Scientist: The target is GOX0603, a nucleoid-associated protein from Gluconobacter oxydans: MKNLAGLMKQASQMQAKMEAAQSNLASLIVDGSAGAGLVTVKLTGKGEMRDLKIDPQLADPSDIETLQDLIVAAYTDAKTKAEAASSEAMRDVTGGLDLPAGLKLPF

The starting design is a nanobody, numbered sequentially along its chain: QVQLQESGGGLVQAGGSLRLSCAASGTTVGSRSMGWYRQAPGKQREWVAGILRNGGTYYADFVKGRFTISRDNAKNTVFLQMNSLKPEDTAVYYCNRRFNPANPNAIPWGKGTQVTVSS

Backbone model:
Amino acid sequence: MKNLAGLMKQASQMQAKMEAAQSNLASLIVDGSAGAGLVTVKLTGKGEMRDLKIDPQLADPSDIETLQDLIVAAYTDAKTKAEAASSEAMRDVTGGLDLPAGLKLPF
Amino acid sequence: QVQLQESGGGLVQAGGSLRLSCAASGTTVGSRSMGWYRQAPGKQREWVAGILRNGGTYYADFVKGRFTISRDNAKNTVFLQMNSLKPEDTAVYYCNRRFNPANPNAIPWGKGTQVTVSS
Repeated sequence: MKNLAGLMKQASQMQAKMEAAQSNLASLIVDGSAGAGLVTVKLTGKGEMRDLKIDPQLADPSDIETLQDLIVAAYTDAKTKAEAASSEAMRDVTGGLDLPAGLKLPF
Repeated sequence: QVQLQESGGGLVQAGGSLRLSCAASGTTVGSRSMGWYRQAPGKQREWVAGILRNGGTYYADFVKGRFTISRDNAKNTVFLQMNSLKPEDTAVYYCNRRFNPANPNAIPWGKGTQVTVSS
């Protein structure tokens, strides 16, 4: 029969993988862009914005809406990539563990 | 109210060309940025090309130099010259002033113009 020591080892391994995944995501940079690069954004794998670049052509007081739209689009592009990286990291954490039947992770 | 009417679509063989038109009323096409979008069946509407108020143009990567957006202020019209058409370009094409898919209002989408590229 599987014993408590084997389950405790699995839990410890999962905790270590989770901590590594969180650290890796925090340092990962994803790029988002819109308007063929007129706006670019850098987010971490955890979704924190680290850079925003705007082409000076968009600095037009008579058309702020275009600038706003492109910023949102560039952020959305980067956010999608950050979410994909996070999902991949979480699959790696759970895919390497033998969980007892019926036990489900809380996330 | 602002109205946009797309035209110039049709059936064309791969490698062919079409020129789409977007006639505006209730607004001046040179007063704000304008853009072209397309939507294939079962897919989300995607941005194709834009022209800034200052005349600067920019294109989606898949265009790869095949399309040219332009504007004629005297005719109050925006154009999309489409060359070297591929079957993948088959879609309904729309023009609009807003580029934000998350907040696409102020100007309702028109009916669009169908472009069909046969192989």

How does it sit?

Colleague: It lies against target helices and neighbouring loops. In the binder's CDR1, R32 forms a salt bridge with target E65, and S33 hydrogen-bonds to D63 and T66. In CDR2, L52 rests against target Q57 and L58, R53 pairs with D60, and Y58 covers G35 and L38. Framework W47 also meets G35. In CDR3, R98 pairs with target D69, which also hydrogen-bonds to the backbone of F99 and N100. These structures and all the binding changes are computed by a model that assesses predicted interfaces, rather than measured.

Scientist: What happens with Y59F in CDR2 and R98Y in CDR3?

Colleague: Computed binding stays about level. Position 59 only grazes target A36 with either ring. Y98 gives up the salt bridge to D69 but hydrogen-bonds to E65, as binder N105 now does too, which may compensate. The starting sequence remains the working design.

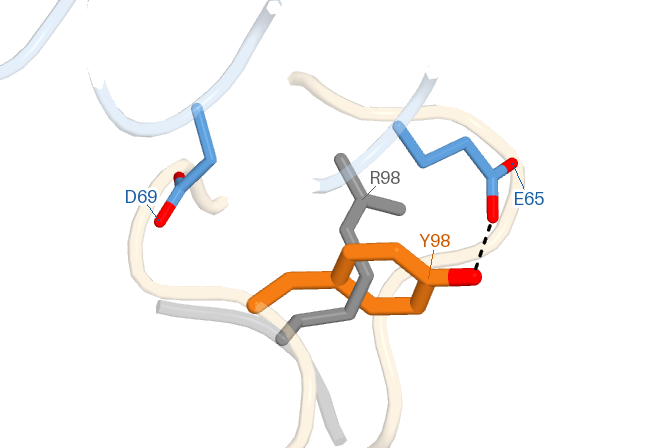
R98Y beside target E65 and D69, with the old side chain gray, the new one orange and target residues blue. Each close-up shows one of several predicted models, with close polar atoms joined by dashes; only those that persist from model to model count as bonds in the text.

Scientist: And Y58G with Y59L, both in CDR2?

Colleague: That pair is predicted to bind more tightly. G58 loses the tyrosine's contacts with target G35 and L38, and L59 still only grazes A36. Elsewhere, binder W47 gains contact with target A36, L52 with L38, and F99 with L70, although R53 loses its hydrogen bond to S62. Removing a bulky ring may let the neighbours settle closer, but this step cannot separate the swaps. Both enter the working design.

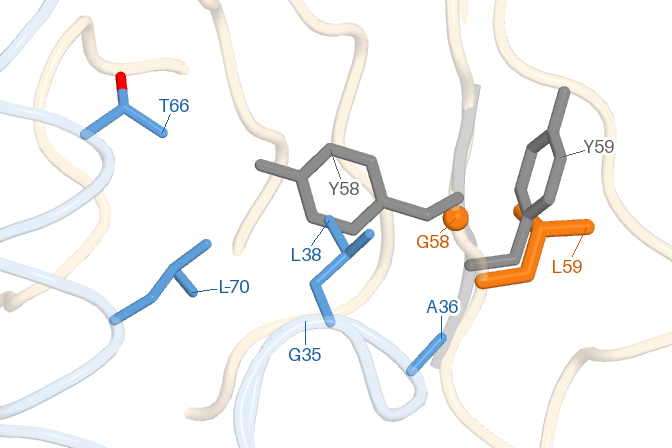
Y58G and Y59L with target G35, A36, L38, T66 and L70.

Scientist: What about N100Y in CDR3?

Colleague: Computed binding goes up. By this stage N100 only skims target D69 and V72, whereas Y100 lies against A34, G35, L70 and A73. That patch is largely nonpolar, so a longer, uncharged side chain plausibly covers it better. Other contacts shift too: binder N54 gains a hydrogen bond to the backbone of target Q57, F99 reaches L38, and A102 meets D69. Binder S33 and F99 lose their backbone hydrogen bonds, and L52 leaves L38. Y100 is carried forward.

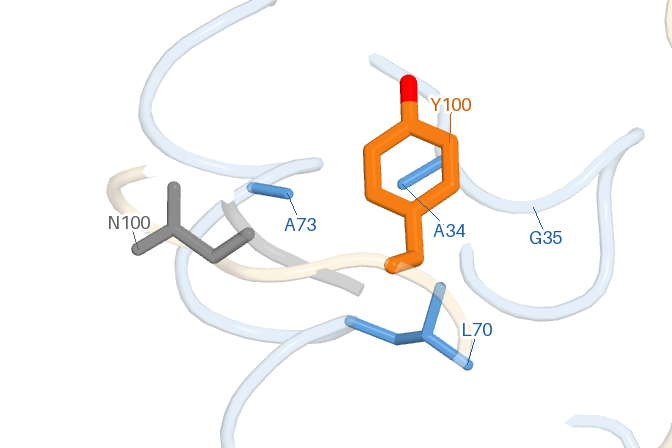
N100Y near target A34, G35, L70 and A73, with the old binder laid onto the new pose.

Scientist: Suppose the next step is L59Y, restoring that CDR2 tyrosine.

Colleague: The prediction hardly moves. Either side chain just brushes target A36. This suggests that the earlier paired gain came mainly from Y58G. The working design keeps L59.

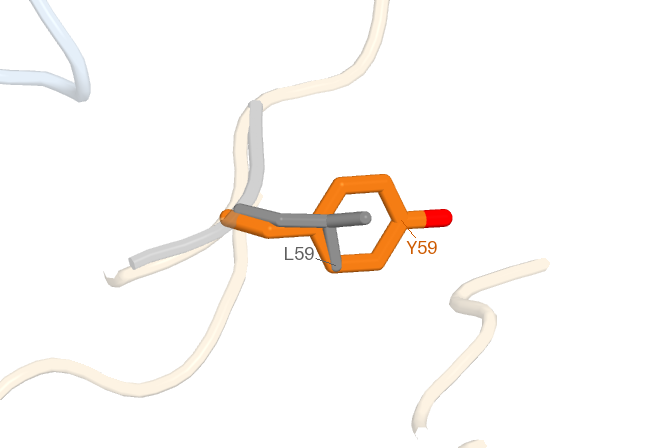
L59Y, with no target residue close enough to be drawn.

Scientist: How does N54T in CDR2 fare?

Colleague: It comes out about even in the prediction. The asparagine's hydrogen bond to the backbone of target Q57 disappears, and threonine makes only glancing contact with Q57 and D60. That bond seems dispensable, perhaps because water can satisfy the same groups. N54 stays.

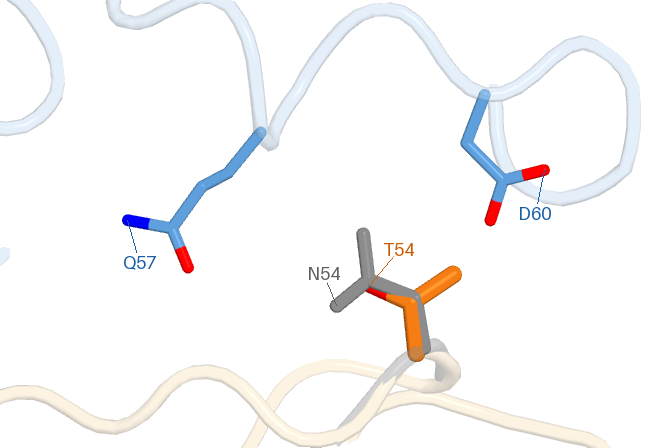
N54T beside target Q57 and D60.

Scientist: What if L59Y comes with Y100R in CDR3?

Colleague: That design is predicted to bind more weakly. R100 still reaches target A34 and L70 but loses G35 and A73, and binder S33 no longer fits closely against T66. Since L59Y alone makes little difference, arginine is the likely cause. It puts a charge on a nonpolar patch without gaining a salt bridge. Neither swap is kept.

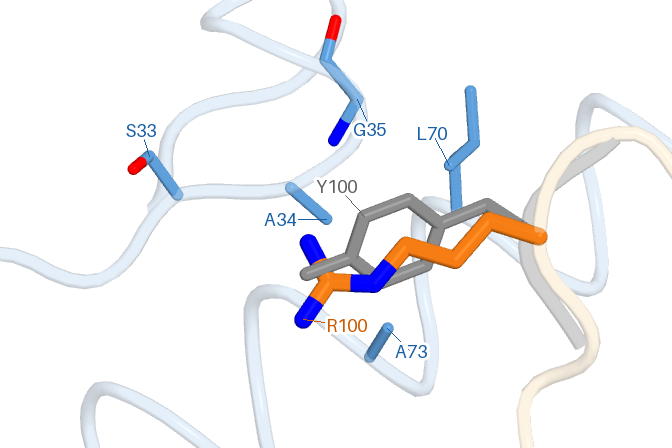
Y100R with target S33, A34, G35, L70 and A73.

Scientist: And L59S alone?

Colleague: Computed binding is essentially unchanged. A small polar serine grazes target A36 just as leucine does, so this CDR2 position seems too peripheral for size or polarity to matter. L59 remains.

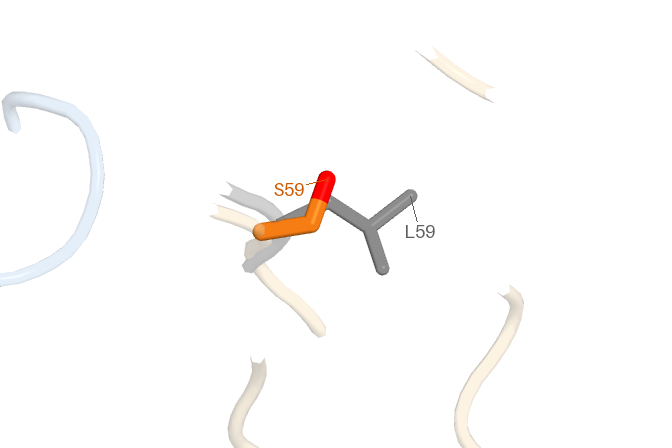
L59S, with no target residue near enough to appear.

Scientist: What do R53E and G56R do together in CDR2?

Colleague: They come out behind in the prediction. R53 has a salt bridge with target D60, while E53, despite hydrogen-bonding to S62, puts a negative charge near D60 and D63. R56 reaches further than glycine, pairing with target D55 and leaning on Q57. Binder N54 gains a hydrogen bond to Q57, but L52 loses its contact there and S33 loosens against T66. Repulsion from the acidic loop is a plausible cause, though neither swap is isolated. Both are dropped.

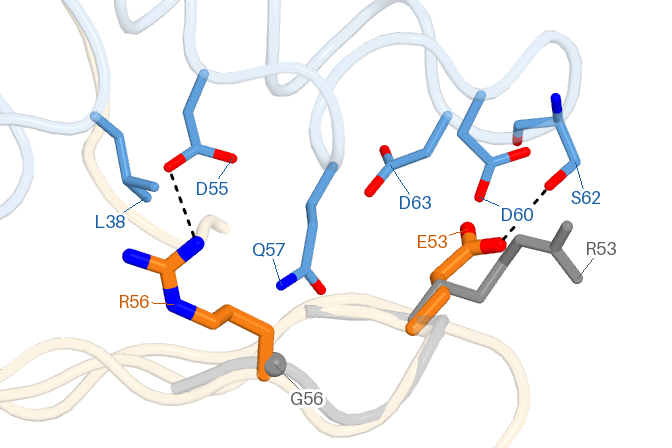
R53E and G56R with target D55, Q57, D60, S62 and D63.

Scientist: What about R32Y in CDR1?

Colleague: There is no real change in computed binding. The salt bridge with target E65 goes, and the tyrosine finds no lasting contact. Binder R98 also pairs with E65 in the working design, which might make R32 redundant. R32 is retained.

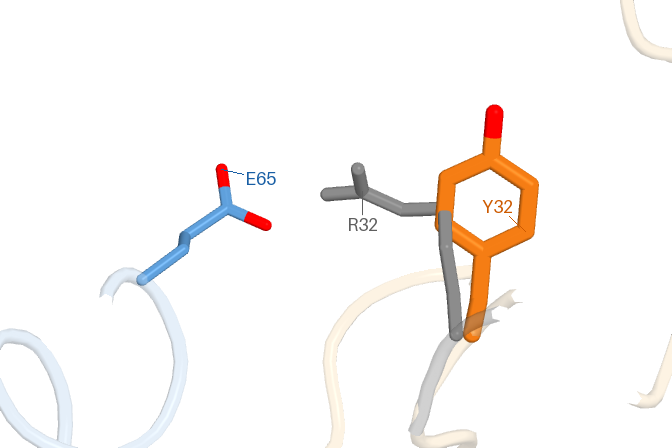
R32Y beside target E65.

Scientist: And its CDR1 neighbour, with S33H?

Colleague: Computed binding goes down sharply. Serine hydrogen-bonds to target D63 and T66 and fits snugly against T66. Histidine touches both residues but bonds to neither. Binder L52 also loses contact with target L58, and N54 loses its bond to the Q57 backbone. The site appears to need a small hydroxyl-bearing residue, with the larger ring disturbing CDR2 as well. S33 stays.

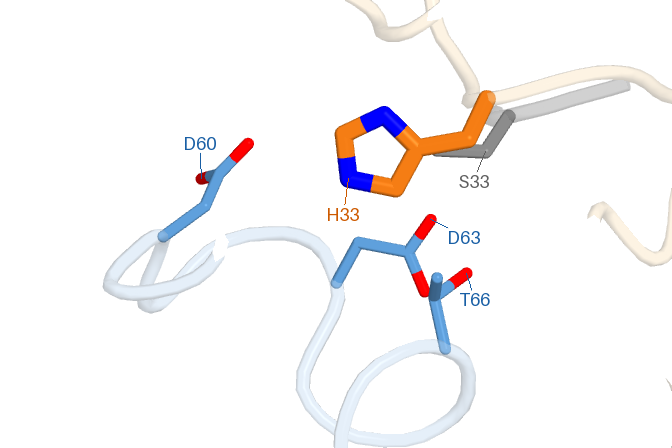
S33H with target D60, D63 and T66.

Scientist: How does Y100F in CDR3 compare?

Colleague: It is predicted to bind about as tightly. Phenylalanine covers the same target residues, A34, G35, L70 and A73, so the tyrosine's hydroxyl seems to add little. The working design keeps Y100.

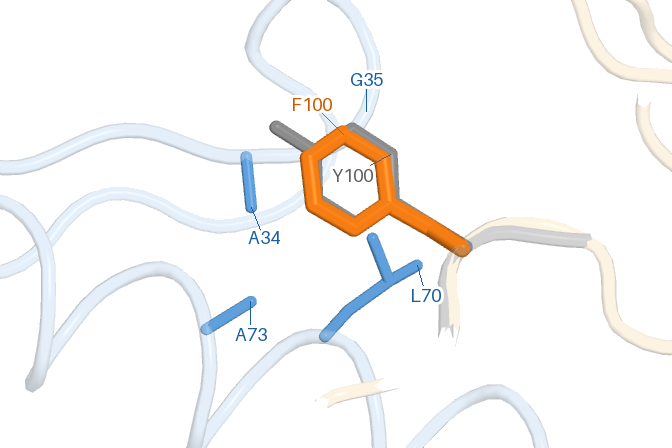
Y100F against target A34, G35, L70 and A73.

Scientist: And Y100Q?

Colleague: The prediction is about level again. Glutamine loses contact with target A34 and A73, but keeps L70 and hydrogen-bonds to the backbone of G35. Binder L52 picks up target L38, and F99 picks up G35. So a ring is apparently optional. Tyrosine, phenylalanine and glutamine are all uncharged and reach this patch, while asparagine seems too short and arginine brings a charge. Y100 remains.

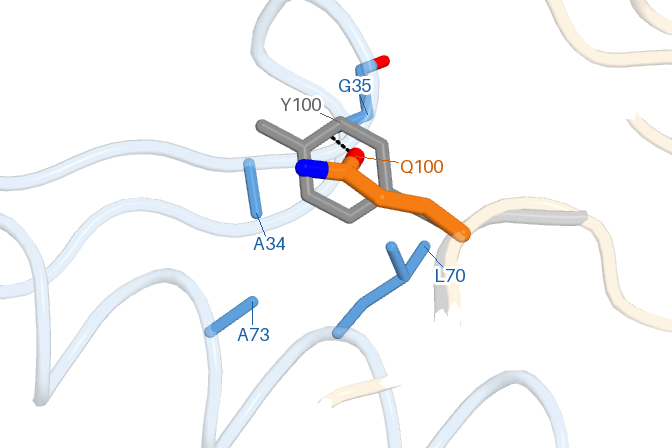
Y100Q near target A34, G35, L70 and A73.

Scientist: What happens with L52V and L59V in CDR2?

Colleague: Computed binding goes down. L52 nestles against target Q57 and L58, whereas the shorter valine only skims them, along with L38 and T66. Position 59 still grazes A36, and binder R53 gains contact with D63. Lost reach at 52 looks the likelier cause, although two swaps are involved. Neither is carried forward.

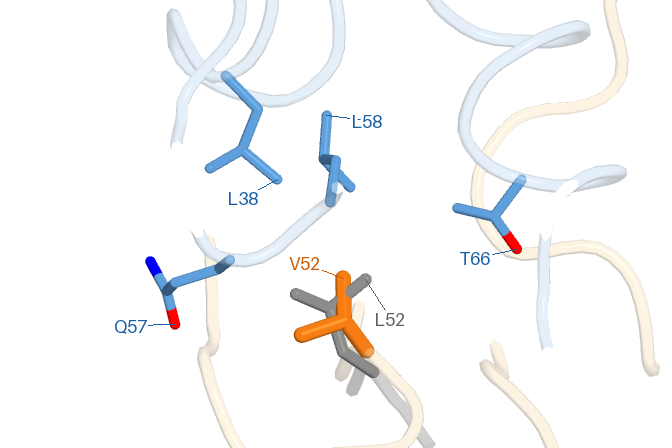
L52V with target L38, Q57, L58 and T66.

Scientist: And L59V by itself?

Colleague: It comes out roughly even in the prediction, with the same faint contact to target A36. That points to L52V as the costly swap in the previous step. The working design is unchanged.

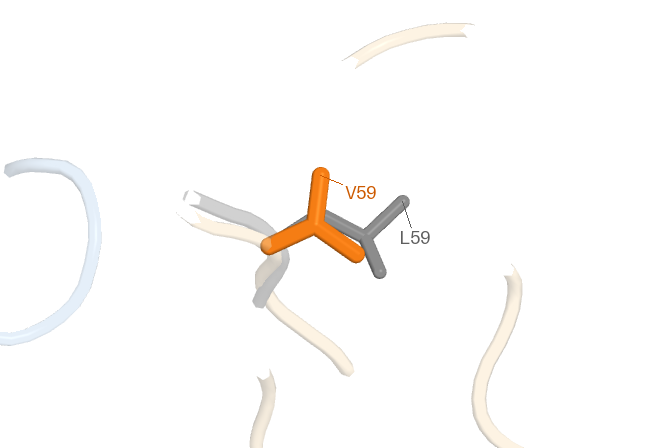
L59V, with no target residue within drawing range.

Scientist: What about P101R and A102V in CDR3?

Colleague: The pair is predicted to bind more weakly. P101 brushes target D69, and R101 holds no consistent contact despite that nearby acid. V102 keeps the alanine's contacts with D69 and V72 and adds A73. The contacts don't explain the decline. Losing proline might loosen the loop, or valine might crowd it, but the effects cannot be separated. Both swaps are dropped.

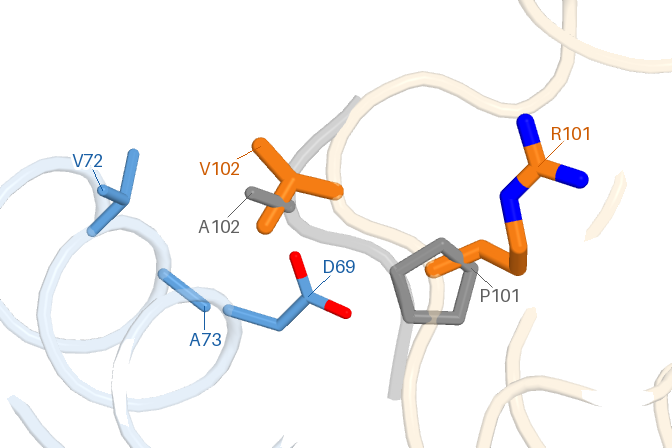
P101R and A102V with target D69, V72 and A73.

Scientist: And T28I in CDR1 with G58N in CDR2?

Colleague: Computed binding holds about steady. Position 28 stays clear of the target with either residue. Where G58 only grazes target A36, N58 hydrogen-bonds to the backbone of G35 and touches L38. Those additions bring no net gain in this pair, but suggest there is room for a modest side chain. The working design keeps T28 and G58.

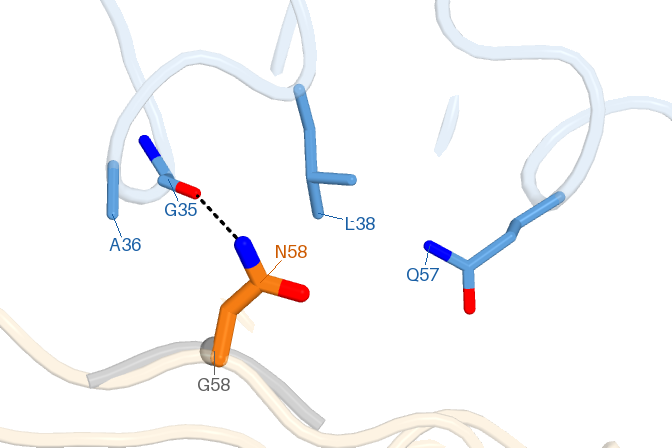
G58N with target G35, A36, L38 and Q57.

Scientist: Which design comes out best overall?

Colleague: The one carrying Y58G, Y59L and N100Y. It is predicted to bind far more tightly than the start, with moderate confidence in its modelled interface. Its sequence is: QVQLQESGGGLVQAGGSLRLSCAASGTTVGSRSMGWYRQAPGKQREWVAGILRNGGTGLADFVKGRFTISRDNAKNTVFLQMNSLKPEDTAVYYCNRRFYPANPNAIPWGKGTQVTVSS

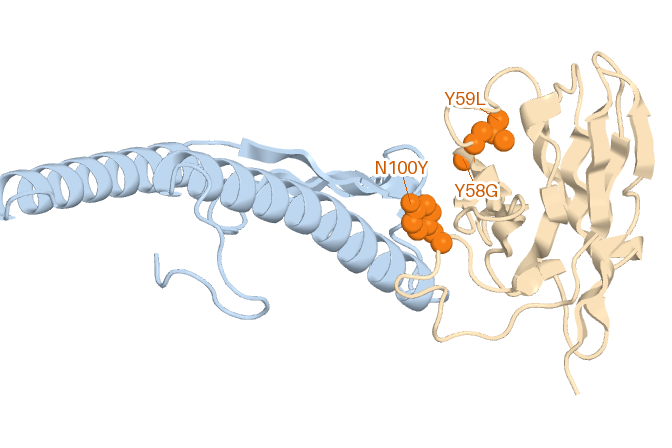
The whole final complex, with the target pale blue, the binder pale orange and side chains that differ from the start as orange spheres.

Scientist: So what does this target want from a binder?

Colleague: The predictions favor a close fit to both its acidic and its nonpolar surfaces. On the acidic side, they favor a small serine at binder 33, hydrogen-bonding to target D63 and T66, and probably a positive residue at 53 facing D60. Binder R98 pairs with E65 and D69, though the step replacing it with tyrosine shows little predicted cost.

For the nonpolar surface, they favor leucine's reach at binder 52, against target Q57 and L58, and tyrosine, phenylalanine or glutamine at 100, near G35 and L70. Binder W47 and F99 add contact, though neither is varied. Position 58 seems best kept smaller than tyrosine, while 32, 54 and 59 tolerate the swaps tried.

Above all, the predictions argue against histidine's bulk at binder 33. They also caution against shortening L52, placing arginine at 100, bringing a negative charge near the target's acidic loop, and making P101R and A102V together.